# Mutating a minibinder against a fructose transporter IIA subunit

The surface this binder covers is a patch of helices and loops, where leucines, isoleucines and phenylalanines lie among serines and positively charged side chains. It belongs to the PTS fructose transporter subunit IIA from Mycoplasmatota.

Target sequence: MTIHDLIHPGYIQLDLVAQTKMDVIDQMIDILHQHQAIDDIKGFKDDVLDRESISSTGIGFGIGIPHAKSTHVKIPSLIFAKSKEGVPFDSFDGKDAHLFFLIAMPEDGTNAHLKVLAMLSRKLMYEDYRQALFEAKTIEETLDLIYTMNY

Starting binder, 66 residues: MTKEEREMMIRDSLIYARLVFGAKYDIEKATDKQLEVMYYMVYGDDAEEKFGLTANEMVEFVRMGQ

Computed backbone of the complex, before any changes:
Amino acid sequence: MTIHDLIHPGYIQLDLVAQTKMDVIDQMIDILHQHQAIDDIKGFKDDVLDRESISSTGIGFGIGIPHAKSTHVKIPSLIFAKSKEGVPFDSFDGKDAHLFFLIAMPEDGTNAHLKVLAMLSRKLMYEDYRQALFEAKTIEETLDLIYTMNY
Amino acid sequence: MTKEEREMMIRDSLIYARLVFGAKYDIEKATDKQLEVMYYMVYGDDAEEKFGLTANEMVEFVRMGQ
């Protein structure tokens, strides 16, 4: 499984308009459902919120990474969204988040989600990478940046 | 592990640590061996083979003492 299998052009929202953490999560889950990656919006949302209740996925640096392993996931998926104005996301550094990655993984007895988190972590620790994602203006530019995570 | 290597591993693993181990995990208190395991989980190809541990066992080992 590579990053190319997880994220496609329709999975990218360059101008997310959201006021709350829940609004971000709702809009990103709607993208999954529109692409038939999940079969139950409420069920998958419950699983994301269960994970979020352990500790916030607002990890600082302007980043939020809501995620779940869930029986409702049909197609392993990564959704990317960007908010120019920022959204409160209960972040570790007390600041708004602007870059969002939602990870939807099936409940298949593996720890494949840890590998996806590792791929994101390796790239998102670099400020110039985060800034490039923030400044990207097209879906193609954004995908080109995200597809470097395979290495 | 040198001090420079330790500082690099802490910096480069911070996001992963926040995602997998959460807000109460103090990466500055991790032992050298715990940092090595965590770093290889983030950057290595075959961490389970290298350490002879499952992914869940590695998570438990890194969390130990927190």
């Amino acid at each position: 499984m590579t990053i190319h299998d997880l994220i496609h052009p329709g999975y990218i929202q360059l101008d997310l308009v959201a006021q709350t953490k829940m609004d971000v999560i709702d809009q990103m889950i709607d993208i999954l459902h529109q692409h038939q990656a999940i079969d139950d919006i409420k069920g998958f949302k419950d699983d994301v919120l269960d994970r979020e209740s352990i500790s916030s996925t607002g990890i600082g640096f302007g980043i939020g990474i809501p995620h779940a392993k869930s029986t409702h996931v049909k197609i392993p998926s990564l959704i990317f969204a960007k908010s120019k104005e920022g959204v409160p996301f209960d972040s570790f550094d007390g600041k708004d988040a602007h870059l969002f990655f939602l990870i939807a993984m099936p409940e298949d007895g593996t720890n494949a989600h840890l590998k996806v988190l590792a791929m994101l972590s390796r790239k998102l620790m670099y400020e110039d990478y985060r800034q490039a994602l923030f400044e990207a203006k097209t879906i193609e530019e954004t995908l080109d940046l995200i597809y470097t995570m395979n290495y | 592990m040198t001090k420079e290597e330790r500082e690099m591993m802490i910096r480069d693993s911070l996001i992963y640590a926040r995602l997998v181990f959460g807000a109460k995990y103090d990466i500055e208190k991790a032992t050298d061996k715990q940092l090595e395991v965590m770093y290889y989980m983030v950057y290595g190809d075959d961490a389970e083979e290298k350490f002879g541990l499952t992914a869940n066992e590695m998570v438990e080992f890194v969390r130990m003492g927190q």

All structures and binding outcomes here were computed, not measured. A script chose the mutations, and each candidate was built on the running best and compared with it.

## Y16R

In the binder's first helix, Y16 lay against target L117, A118 and S121, with a backbone hydrogen bond to S121. Predicted binding after Y16R was far worse than that of the starting design. No reliable bound arrangement emerged. A flexible, charged arginine is probably a poor substitute for a ring on this largely nonpolar spot.

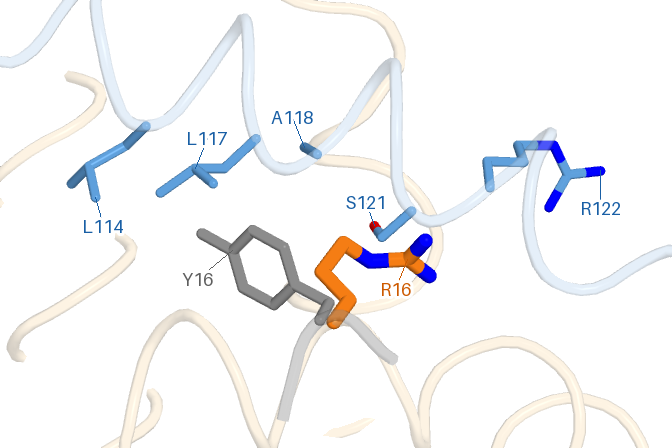
Y16R near target L117, A118 and S121, with the old side chain gray, the new one orange and target residues blue. Each close-up shows one of several predicted models, with close polar atoms joined by dashes; the text follows the consensus of the predictions, so the two can differ.

## D12G

One turn earlier, binder D12 rested on target M125. The D12G candidate brought a predicted gain in affinity and became the running best. Glycine only grazed M125, and binder Y16 stopped packing against target S121. Fewer contacts hardly explain a gain, though removing a charge beside a greasy methionine may have helped.

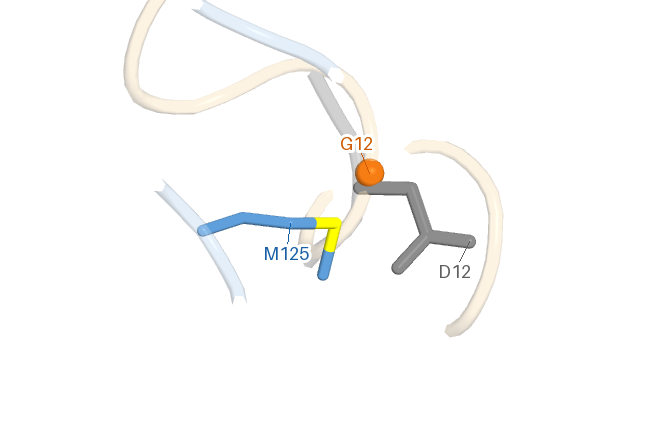
D12G beside target M125.

## I15T

Binder I15, also in the first helix, nestled among target I59, F61, S121, L124 and M125. With I15T, the modelled binder held the target far less firmly. Threonine kept only S121, and hydrogen bonds from binder Y16, R18 and A23 disappeared. It was probably too small and polar for this hydrophobic pocket.

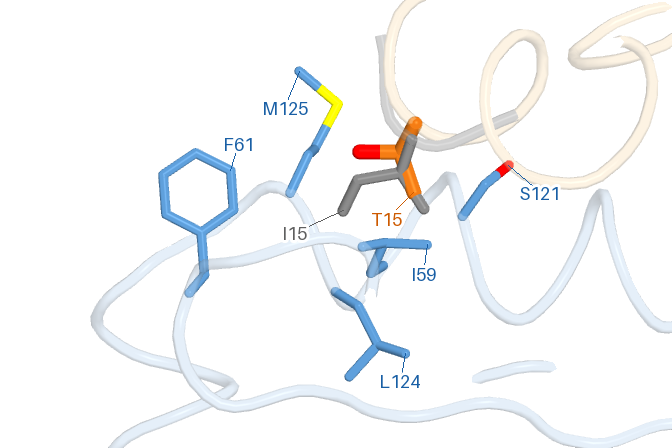
I15T among target I59, F61, S121, L124 and M125.

## R11M and V42Y

Binder R11 now only brushed target M125, while V42, in the second helix, made a backbone hydrogen bond to target R122. The candidate with R11M and V42Y was predicted to bind far less tightly than the running best.

M11 packed against target F61 and M125, and Y42 against A118, S121 and R122. However, binder I15 lost target L124, and binder Y16 and R18 lost hydrogen bonds. Added bulk may have displaced the first helix, but neither mutation can be blamed alone.

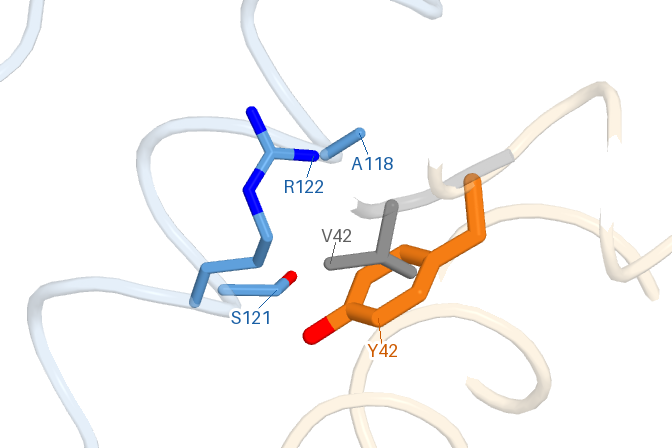
V42Y beside target A118, S121 and R122.

## G44Y and N56E

Binder G44, in a loop, had no lasting target contact, and N56, in the fourth helix, just reached target N111. For G44Y with N56E, predicted binding was up, and both were carried forward.

Y44 only skimmed target Y151, and E56 stayed marginal at N111. Nearby, binder D45 gained a salt bridge with target K115 and packed against Y151, while binder V42 switched its backbone hydrogen bond from target R122 to Y151. The benefit may have come from a repositioned loop, though the two mutations were not tested separately.

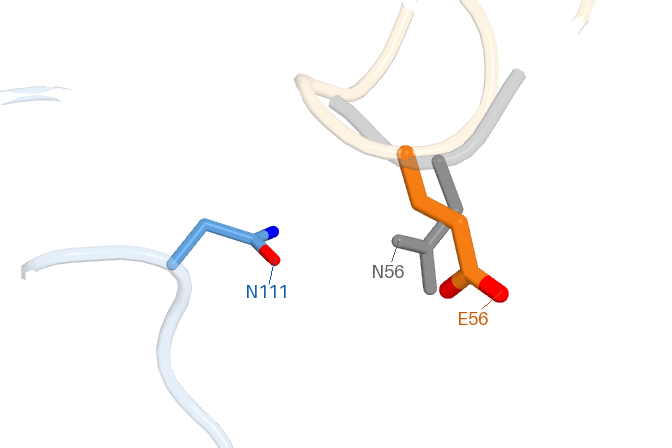
N56E beside target N111.

## V20A

Binder V20, in the first helix, sat against target L114. Computed binding after V20A was far worse than that of the running best. Alanine scarcely reached target L114 and L117, and binder L14 lost target F61. Valine's two methyl groups likely fill a space that alanine leaves open.

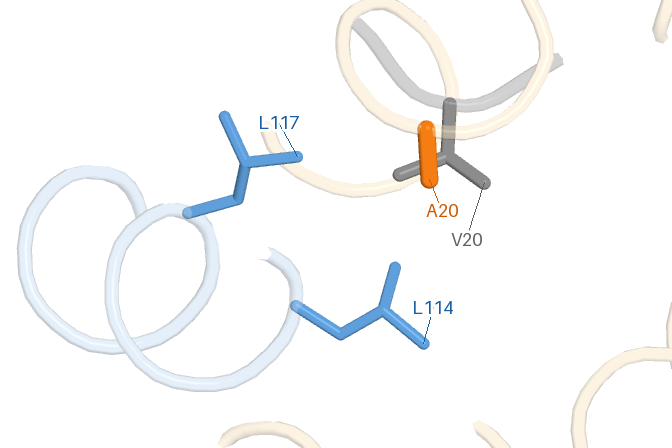
V20A near target L114 and L117.

## A55R

In the fourth helix, binder A55 touched target N111. A55R left predicted affinity about level and was not kept. Arginine packed against target K115, bringing two positive charges together, while binder E56 gained a hydrogen bond to target N111. Repulsion and new contacts may have cancelled out.

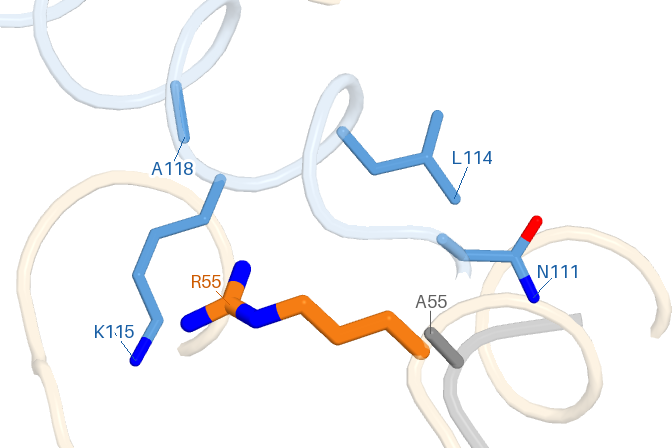
A55R near target N111, L114, K115 and A118.

## Y16V

Binder Y16 still had its place by target L117, A118 and S121. With Y16V, the binder was expected to hold the target far less firmly. As with arginine, no dependable pose was found. Since a small nonpolar residue fared badly too, the site probably needs the ring's broad surface.

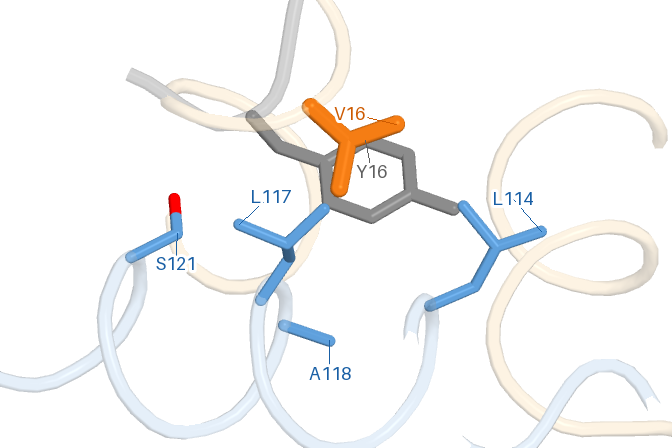
Y16V near target L114, L117, A118 and S121.

## Y43L

Binder Y43, in the second helix, leaned on target R122. The Y43L candidate was predicted to bind more tightly and became the running best. Leucine made only glancing contact with target R122 and Y151, but binder V42 now packed against target S121. The smaller side chain may have let its neighbour settle closer.

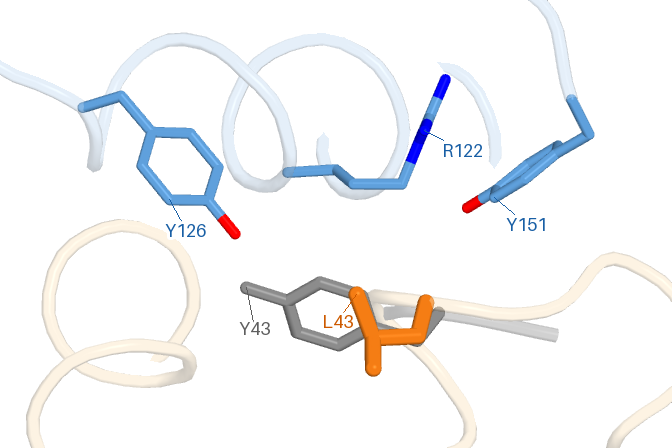
Y43L near target R122, Y126 and Y151.

## L19P and V20I

In the first helix, binder L19 packed against target I59, I65 and L117 and made a backbone hydrogen bond to R51, while binder V20 touched target L114. For L19P with V20I, predicted binding was sharply down. The candidate had no convincing pose. Proline disrupts helices and is the likelier cause, but V20I was never tested alone.

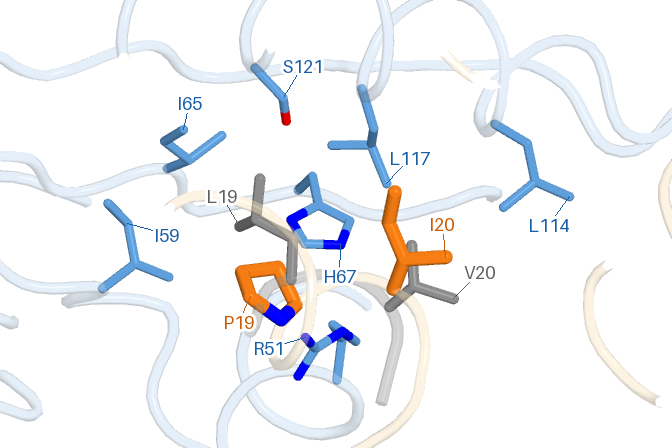
L19P and V20I laid onto the earlier design's pose, near target R51, I59, I65, L114 and L117.

## V20A and E56D

Binder V20 rested on target L114, and binder E56 only brushed target N111. Modelled binding after V20A and E56D was far worse than that of the running best. D56 hydrogen-bonded to target N111, but A20 had no stable contact. V20A alone had caused a large predicted loss earlier, so it probably accounts for this one.

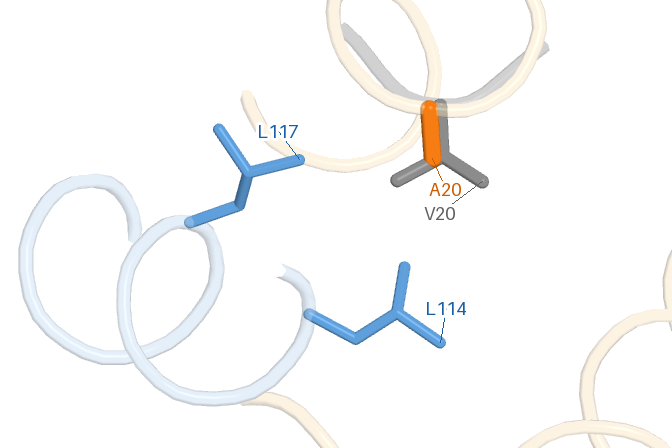
V20A beside target L114 and L117.

## V42I and L43V

Binder V42 packed against target S121 and R122, with a backbone hydrogen bond to Y151, while binder L43 grazed target R122 and Y151. V42I with L43V gave roughly equal predicted affinity, and the running best stayed. The contacts were unchanged, suggesting that this stretch tolerates modest swaps among branched nonpolar residues.

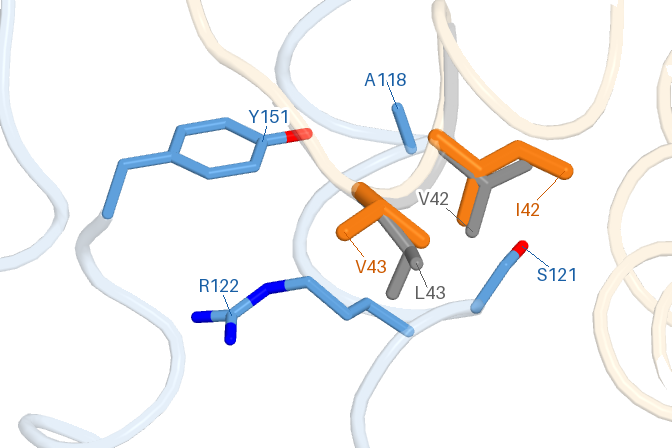
V42I and L43V near target A118, S121, R122 and Y151.

## L19E

Binder L19 sat among target I59, I65 and L117, its backbone bonded to R51. With L19E, the binder's predicted hold on the target was far weaker. No trustworthy pose remained. Burying a charge among nonpolar side chains is costly, and target R51 apparently could not compensate.

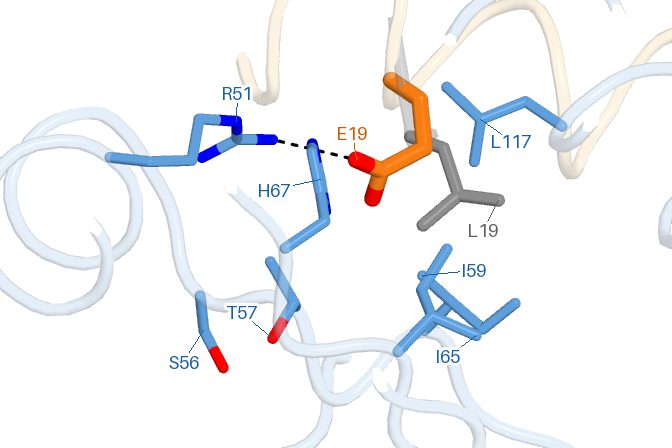
L19E near target R51, I59, I65, H67 and L117.

## R18T

From the first helix, binder R18 hydrogen-bonded to the backbone of target I59 and packed against I59 and F92. The R18T candidate was expected to bind less tightly than the running best. Threonine still touched I59 but lost both the bond and F92, probably because it lacks arginine's reach.

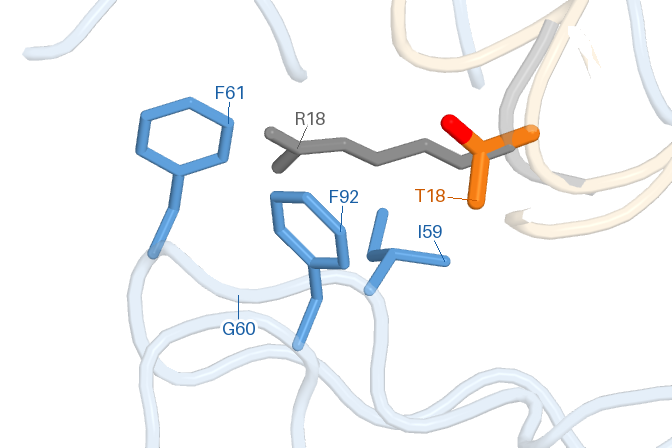
R18T near target I59, G60, F61 and F92.

## L19F

Binder L19 filled the space between target I59, I65 and L117 and bonded to R51 through its backbone. For L19F, predicted binding was down, though less steeply than with glutamate. Phenylalanine kept the nonpolar partners and added target L120 and S121, but the R51 bond vanished, as did backbone hydrogen bonds from binder Y16 and A23. The ring seems to suit the pocket's chemistry while being too bulky.

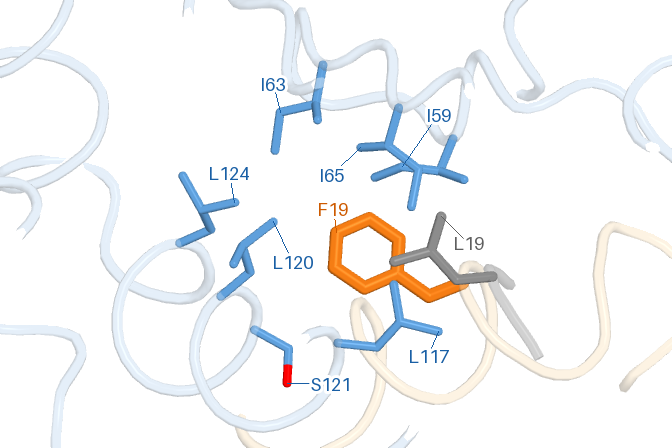
L19F among target I59, I65, L117, L120 and S121.

## G22Q and Y44S

Two binder loop residues made only faint contacts: G22 with target S55 and F92, and Y44 with target Y151. Predicted binding after G22Q and Y44S was on par with that of the running best, so neither was kept. Q22 packed against target R51 and S55, and S44 still grazed Y151. The ring at position 44 may be dispensable, unless Q22 offset its loss.

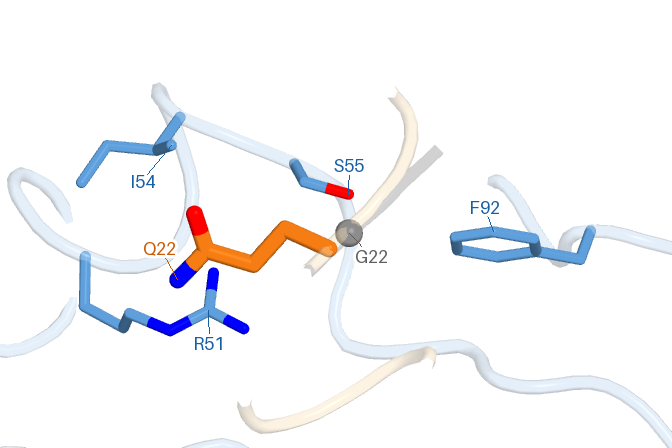
G22Q near target R51, I54, S55 and F92.

## The overall best

The best design carried D12G, Y43L, G44Y and N56E. It was predicted to bind far better than the start, with a confidently modelled interface.

Final sequence: MTKEEREMMIRGSLIYARLVFGAKYDIEKATDKQLEVMYYMVLYDDAEEKFGLTAEEMVEFVRMGQ

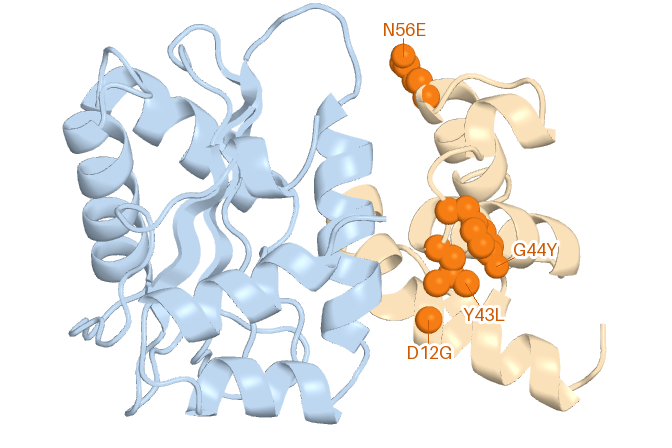
The final complex, with the target pale blue, the binder pale orange and side chains that differ from the start as orange spheres.

## What this target wants

The predictions favor a first helix with closely fitted hydrophobic side chains. Binder I15 fills the pocket around target F61, L124 and M125, and binder Y16 lays a ring on target L117 and A118. Binder L19 fits between target I59, I65 and L117, and binder V20 covers target L114. Alongside them, binder R18 supplies a long side chain that bonds to the backbone of target I59.

At the edge, the predictions favor glycine over aspartate at binder position 12, medium-sized branched residues at 42 and 43, and a loop that presents binder D45 to target K115. They argue against shrinking the hydrophobic anchors, placing charge at binder positions 16 or 19, or putting a bulky ring, and probably proline, at 19. Extra contacts offered little when they came at the expense of the first helix's hydrogen bonds.